# Mutating a minibinder against a bacterial dodecin domain-containing protein

Target, a dodecin domain-containing protein: MKDKKKKKSKDEVISAASATESSGSVGSVARVTEIIASSPTSFEDAVAVGVARACKTLQNVTGAWVQDQKVDVADGKITAFRVNLKVTFILND

Starting binder: DSLPDNPESRRQAAVAGKILFKAINKAFSVRRKGRGKLSKSEMRAKYRKTFNSAKRAIRKNPNLSARVKRFFINRVDELLRAFLAQ

This is the structural model for those sequences.
């Protein structure tokens, strides 16, 4: 089931099997994906929106960090607070 | 849905947002430390405790308007549902 679709990725396959030339170590594999979220209210709310969405679509979300913050401006006013999040999640067996 | 766009609302949103951040980070820590060690029921109880504590902190904050409190309490509930869904 390695490269099944997207969210059904139980792809931990390599951790144990490749004791051979797997220069990698044995253990759980964490993946990082990028999520862009926005809020008309604040950067903190934008992060909350992004985290909630990530938890609904990914398994075992264990962390997120803000890589970038931007604002949308129209007519001299901030109209949106945007965050670029890197979200960490762990693949299930 | 959205808060009024003015400096006071933005200041209060930042205050409530920090409480929200603290709860999110604690919920992640619960998951990292409990994964593979705690039952699903135990994990869910810890998530409820975490986000209920955040709601209490928002509710009792005298520097937040009722509107800001309601907005962010709703966001906390959304987060709790998202963590429980995993």
């Amino acid at each position: 089931m390695k490269d099944k679709k997207k969210k059904k990725s139980k792809d931990e396959v390599i951790s144990a099997a490749s004791a051979t030339e797997s220069s990698g170590s044995v253990g759980s594999v964490a993946r990082v994906t990028e999520i862009i979220a926005s809020s008309p209210t604040s950067f903190e709310d934008a992060v909350a929106v992004g985290v909630a969405r990530a938890c609904k679509t990914l398994q075992n979300v264990t962390g997120a960090w803000v890589q970038d913050q931007k604002v949308d401006v129209a007519d001299g006013k901030i109209t949106a607070f945007r965050v670029n999040l890197k979200v960490t999640f762990i693949l299930n067996d | 849905d959205s808060l009024p766009d003015n400096p006071e609302s933005r200041r209060q949103a930042a205050v409530a947002g920090k409480i929200l951040f603290k709860a999110i980070n604690k919920a992640f820590s619960v998951r990292r430390k409990g994964r593979g060690k705690l039952s699903k029921s135990e994990m869910r109880a810890k998530y409820r405790k975490t986000f209920n504590s955040a709601k209490r902190a928002i509710r009792k904050n005298p520097n937040l308007s009722a509107r800001v409190k309601r907005f962010f309490i709703n966001r906390v509930d959304e987060l709790l549902r998202a963590f429980l869904a995993q």

All structures and binding outcomes here are computed predictions, not measurements.

## Lysine in place of Ser29

Ser29, in the binder's first helix, has no consistent contact with the target. With lysine there, affinity will probably decrease relative to the starting design, which remains the current lead. The model cannot place this candidate reliably, and no lost contact at this position explains why.

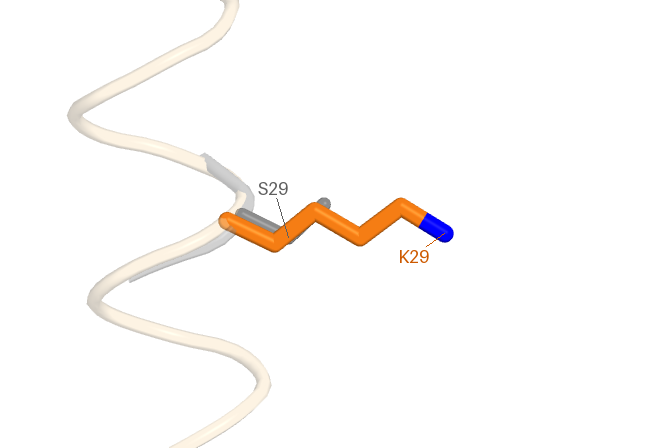
Lysine (orange) in place of Ser29 (gray), overlaid on the earlier pose, with no target residue (blue in other close-ups) near enough to draw. These views use one predicted model apiece and draw its polar contacts as dashes; the description keeps to bonds found in a majority of the models.

## Threonine in place of Phe28

The binder's neighboring Phe28 rests against target Val51, Val61, Thr62 and Gly63. Once threonine is in the sequence, predicted affinity is lower. No dependable binding arrangement emerges, plausibly because a short, partly polar side chain cannot cover this largely nonpolar patch.

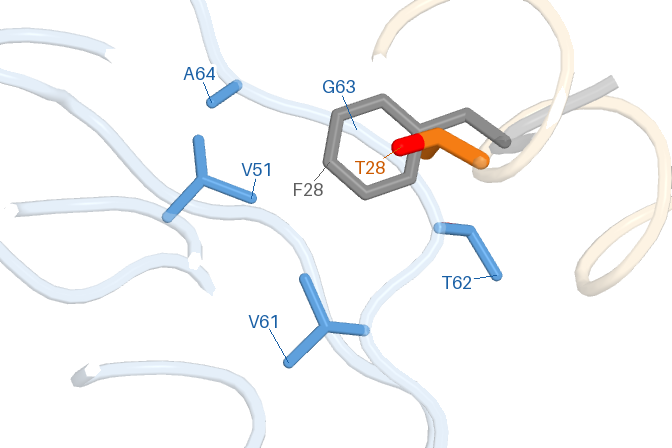
Threonine in place of Phe28, overlaid on the earlier pose beside target Val51 and Val61 through Ala64.

## Glutamine in place of Phe28

This candidate offers glutamine to the same patch, where Phe28 spans a target helix and strand. The model suggests that this leaves affinity far lower than before. The binder's placement is uncertain; the amide probably gives up water without finding good hydrogen bonds in return.

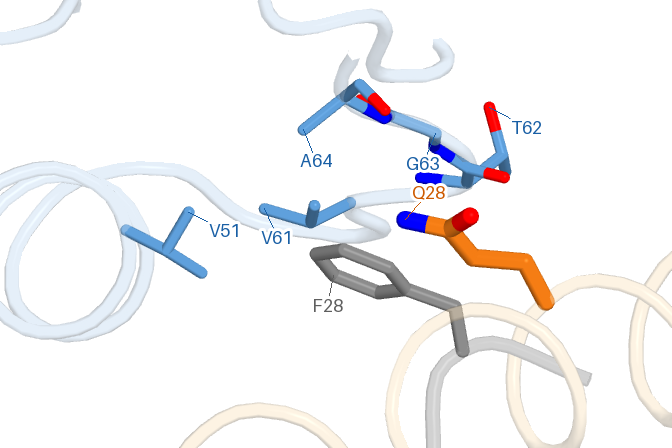
Glutamine in place of Phe28, with target Val51 and Val61 through Ala64.

## Methionine in place of Phe21

Phe21, in the binder's first helix, lies against Glu44 and Val47 on the target helix. The methionine substitution enhances predicted affinity and becomes part of the current lead. Met21 touches the same residues, so the contacts alone don't explain the gain, though a flexible nonpolar chain may fit more comfortably than a rigid ring.

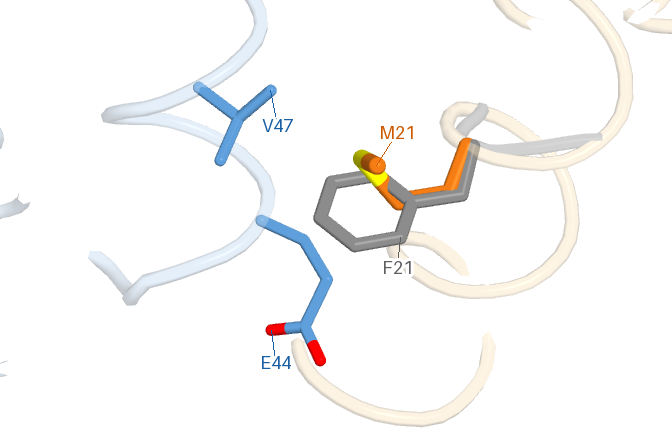
Methionine in place of Phe21, with the old binder overlaid on the new pose beside target Glu44 and Val47.

## Lysine in place of Ala82

Ala82, in the binder's third helix, sits against target Ala52. With lysine there, the binder is predicted to underperform the current lead by a wide margin. The model finds no convincing complex. Two facing alanines let helices approach closely, probably leaving little room for a long, charged chain.

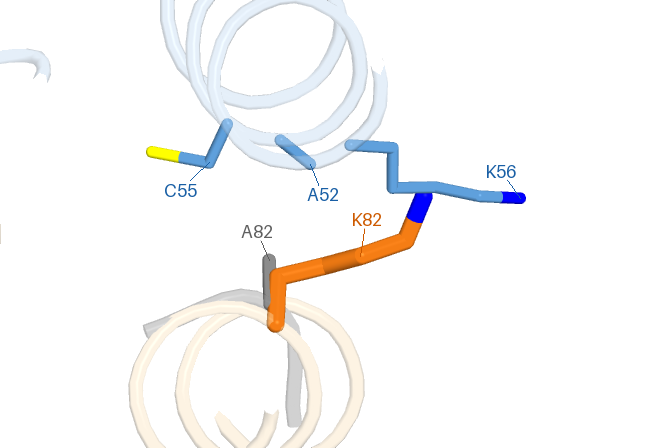
Lysine in place of Ala82, overlaid on the earlier pose beside target Ala52, Cys55 and Lys56.

## Leucine in place of Phe28

In the current lead, Phe28 still covers target Val51, Val61, Thr62 and Gly63. In the event of a switch to leucine, affinity will probably stay about put, so phenylalanine is kept. Leu28 misses Val51 but holds the other contacts, suggesting that nonpolar bulk matters more here than aromaticity.

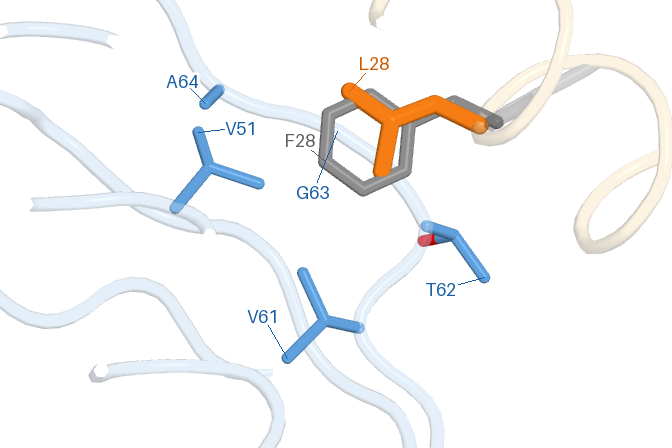
Leucine in place of Phe28, with target Val51 and Val61 through Ala64.

## Glutamate in place of Phe28

This mutation puts a carboxylate where the binder's ring meets target Val51 and Val61 through Gly63. Once glutamate is in, affinity is expected to be much lower. The candidate has no reliable docked position, consistent with the cost of burying an unpaired charge against valines.

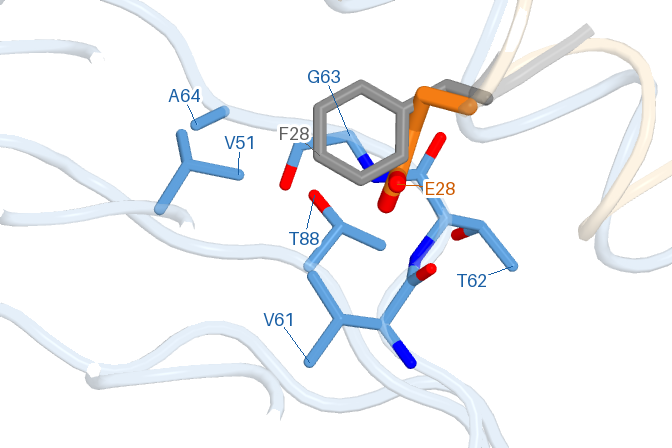
Glutamate in place of Phe28, overlaid on the earlier pose beside target Val51, Val61 through Ala64, and Thr88.

## Isoleucine in place of Phe83

Phe83, in the binder's third helix, presses on target Val51 and Cys55. The model suggests that isoleucine leaves affinity far lower than before. Ile83 only grazes Cys55. Binder Ile24 also loses target Val51, and binder Gln86 loses its hydrogen bond to the Cys55 backbone. The shorter, branched chain seems to unsettle the surrounding interface despite being hydrophobic.

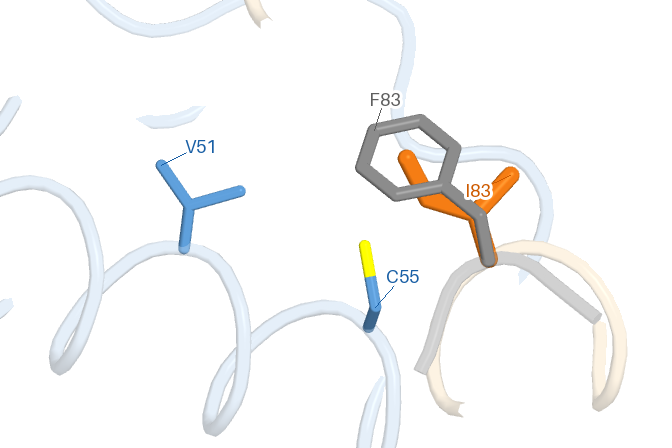
Isoleucine in place of Phe83, with target Val51 and Cys55.

## Histidine in place of Arg32

Arg32, in the binder's first helix, leans on target Thr62 and hydrogen bonds to its backbone. Assessed with histidine, the binder underperforms the current lead in the prediction. His32 makes no lasting target contact, probably because it cannot reach as far.

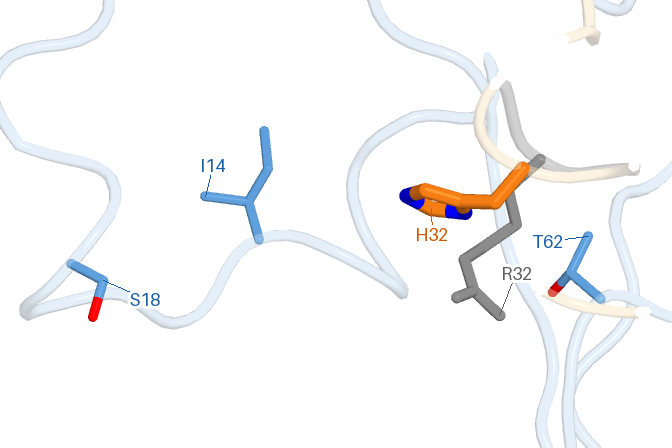
Histidine in place of Arg32, with target Ile14, Ser18 and Thr62.

## Valine in place of Arg10

Early in the binder's first helix, Arg10 hydrogen bonds to the backbone of target Ile78 and rests on target Phe81. The valine substitution reduces predicted affinity. Val10 keeps neither contact, presumably lacking both length and a side-chain donor. Farther away, binder Arg31 loses its hydrogen bond to the backbone of target Val61.

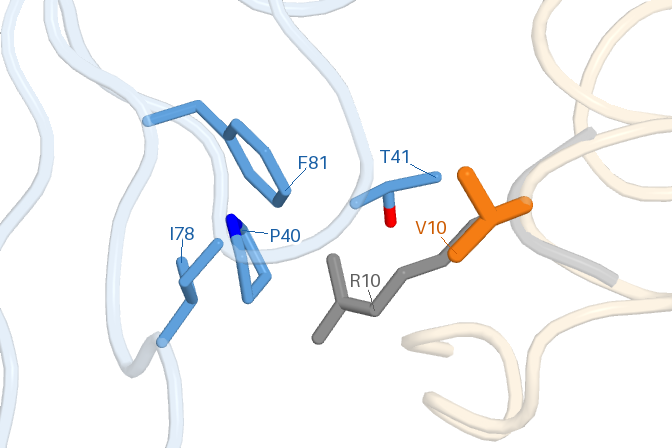
Valine in place of Arg10, with target Pro40, Thr41, Ile78 and Phe81.

## Alanine in place of Met21

The binder's Met21 contacts target Glu44 and Val47. If it is trimmed to alanine, affinity will probably decrease sharply. Ala21 merely brushes Glu44 and loses Val47, so methionine's advantage is unlikely to be smallness alone: the side chain apparently still has to span the gap.

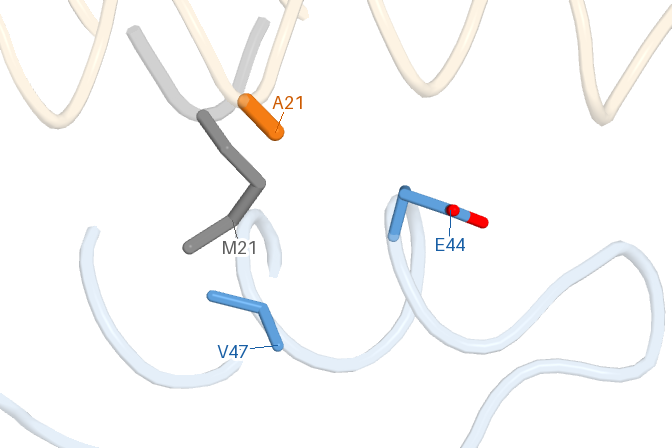
Alanine in place of Met21, with target Glu44 and Val47.

## Alanine in place of Arg32

This mutation removes most of the binder side chain that lies on target Thr62 and bonds to its backbone. Once alanine is in the sequence, computed affinity is lower. Ala32 has no stable partner on the target, which again points to a need for reach and hydrogen bonding.

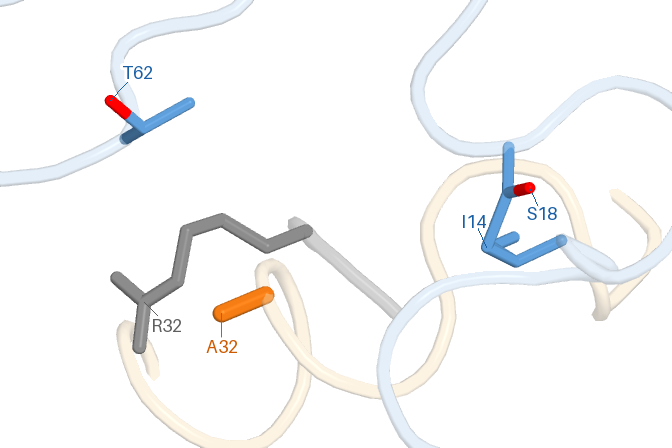
Alanine in place of Arg32, with target Ile14, Ser18 and Thr62.

## Tyrosine in place of Phe28

Tyrosine adds a hydroxyl to the binder ring that covers target Val51 and Val61 through Gly63. According to the model, this leaves affinity much lower than before. No trustworthy bound arrangement is found. The patch may have neither room nor a hydrogen bond partner for a polar tip.

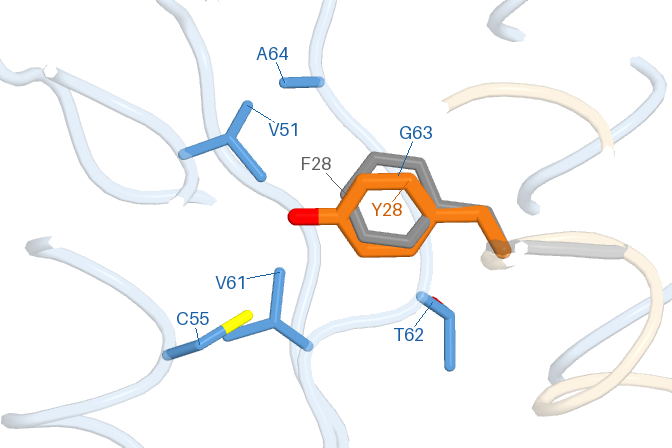
Tyrosine in place of Phe28, overlaid on the earlier pose beside target Val51, Cys55 and Val61 through Ala64.

## Tyrosine in place of Arg32

Here an aromatic side chain replaces the binder arginine that bonds to the backbone of target Thr62. The substitution reduces modelled affinity. Tyr32 loses Thr62 and only skims target Glu21, suggesting that a large, rigid donor cannot reproduce arginine's geometry.

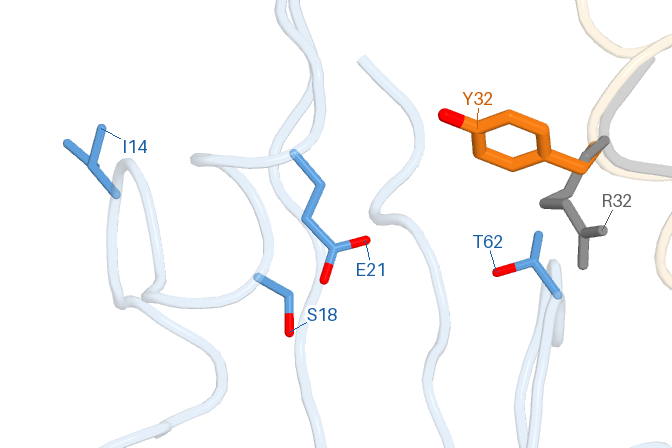
Tyrosine in place of Arg32, with target Ile14, Ser18, Glu21 and Thr62.

## Asparagine in place of Asp5

Asp5, in the binder's opening loop, makes only glancing contact with target Lys77. With asparagine, the candidate is predicted to outperform the current lead, and replaces it. Asn5 hydrogen bonds to the backbone of target Ile78. A likely reason is that an amide can donate to a backbone carbonyl, which a carboxylate cannot.

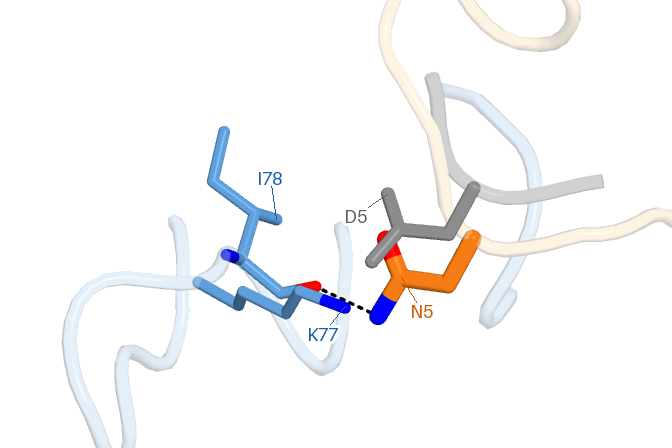
Asparagine in place of Asp5, with target Lys77 and Ile78.

## Lysine in place of Arg35

Arg35, in the loop after the binder's first helix, lies against target Ile90. In the event of a change to lysine, affinity will probably decrease. Lys35 trades that contact for a hydrogen bond to target Asn60. Since charge is conserved, the loss may reflect the packing offered by arginine's broad, flat end.

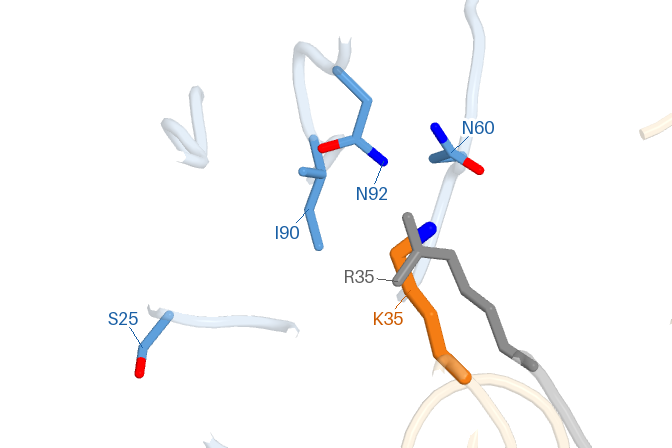
Lysine in place of Arg35, with target Ser25, Asn60, Ile90 and Asn92.

## Asparagine in place of Phe71

Phe71, in the binder's third helix, covers target Thr41 and Asp45. Once asparagine takes over, predicted affinity is far lower. Asn71 holds no persistent contact, suggesting that even these polar target residues offer a packing surface that a small amide cannot reach.

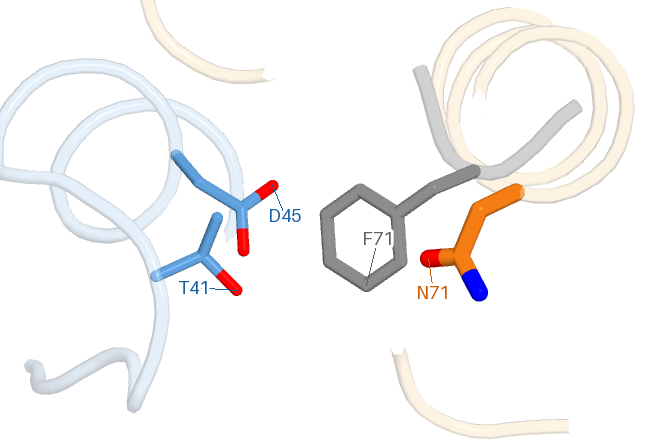
Asparagine in place of Phe71, with target Thr41 and Asp45.

## Glutamine in place of Arg31

Arg31, late in the binder's first helix, hydrogen bonds to the backbone of target Val61 and touches target Thr62. The model suggests that glutamine leaves affinity higher than before, and the mutation is carried forward.

Gln31 keeps Thr62 and now rests against target Asn60, hydrogen bonding there instead. Binder Phe28 gains target Ala64, while binder Gln86 gives up hydrogen bonds to the target backbone at Cys55 and Leu58 and gains one at Asn60. The shorter, neutral chain may let this whole region seat better.

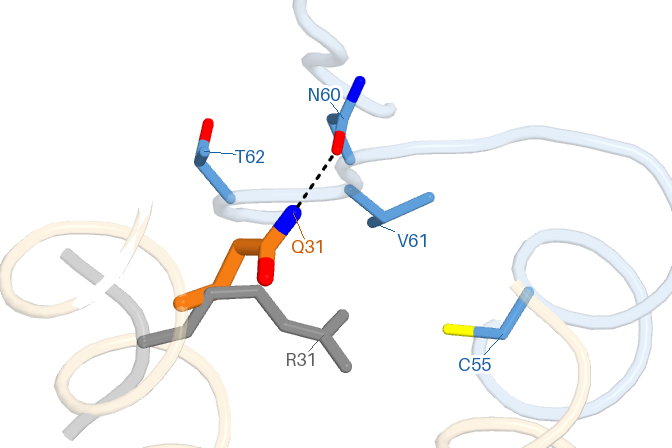
Glutamine in place of Arg31, with target Cys55, Asn60, Val61 and Thr62.

## Aspartate in place of Lys37

Lys37, in a binder loop, has no regular contact with the target. The aspartate substitution is about neutral with respect to predicted affinity, and lysine stays. Asp37 also finds no steady partner, which probably explains why reversing the charge matters so little.

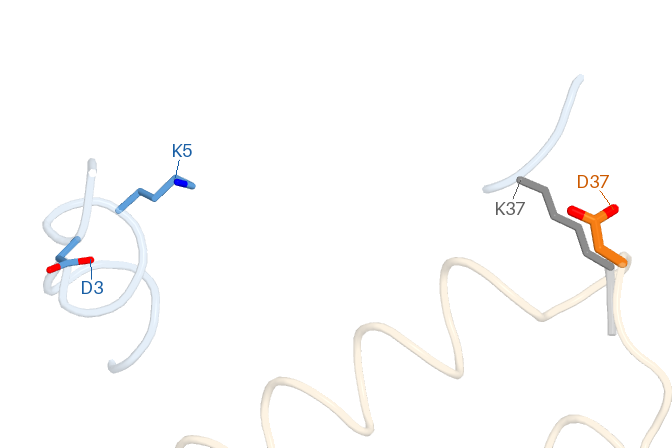
Aspartate in place of Lys37, with target Asp3 and Lys5.

## What this target wants from a binder

The best design overall: DSLPNNPESRRQAAVAGKILMKAINKAFSVQRKGRGKLSKSEMRAKYRKTFNSAKRAIRKNPNLSARVKRFFINRVDELLRAFLAQ

It carries asparagine in place of Asp5, methionine in place of Phe21 and glutamine in place of Arg31. It is predicted to bind far better than the starting design, with a confidently modelled interface.

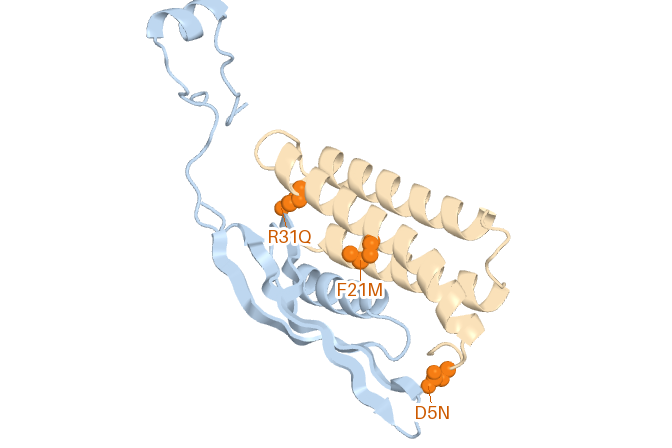
The final complex, with the target pale blue, the binder pale orange and the mutated side chains as orange spheres.

The predictions favor a closely fitted nonpolar core against the target's helix and adjacent strand. On the binder, that means methionine at 21, phenylalanine or leucine at 28, phenylalanine at 71 and 83, and a small alanine at 82. Binder Leu20, Ile24 and Leu79 also meet that helix, and binder Arg75 forms a salt bridge with target Asp45, though no candidate tests these.

Around the core, the predictions favor hydrogen bond donors of suitable length: binder Asn5 and Arg10 for the backbone of target Ile78, Gln31 for target Asn60, and Arg32 for the backbone of target Thr62. They also prefer arginine to lysine at binder position 35, against target Ile90.

They disfavor polar or charged groups at binder position 28, even tyrosine's hydroxyl, as well as lysine at 29 or 82 and side chains that cannot reach their target partners from 10, 21, 32, 71 or 83.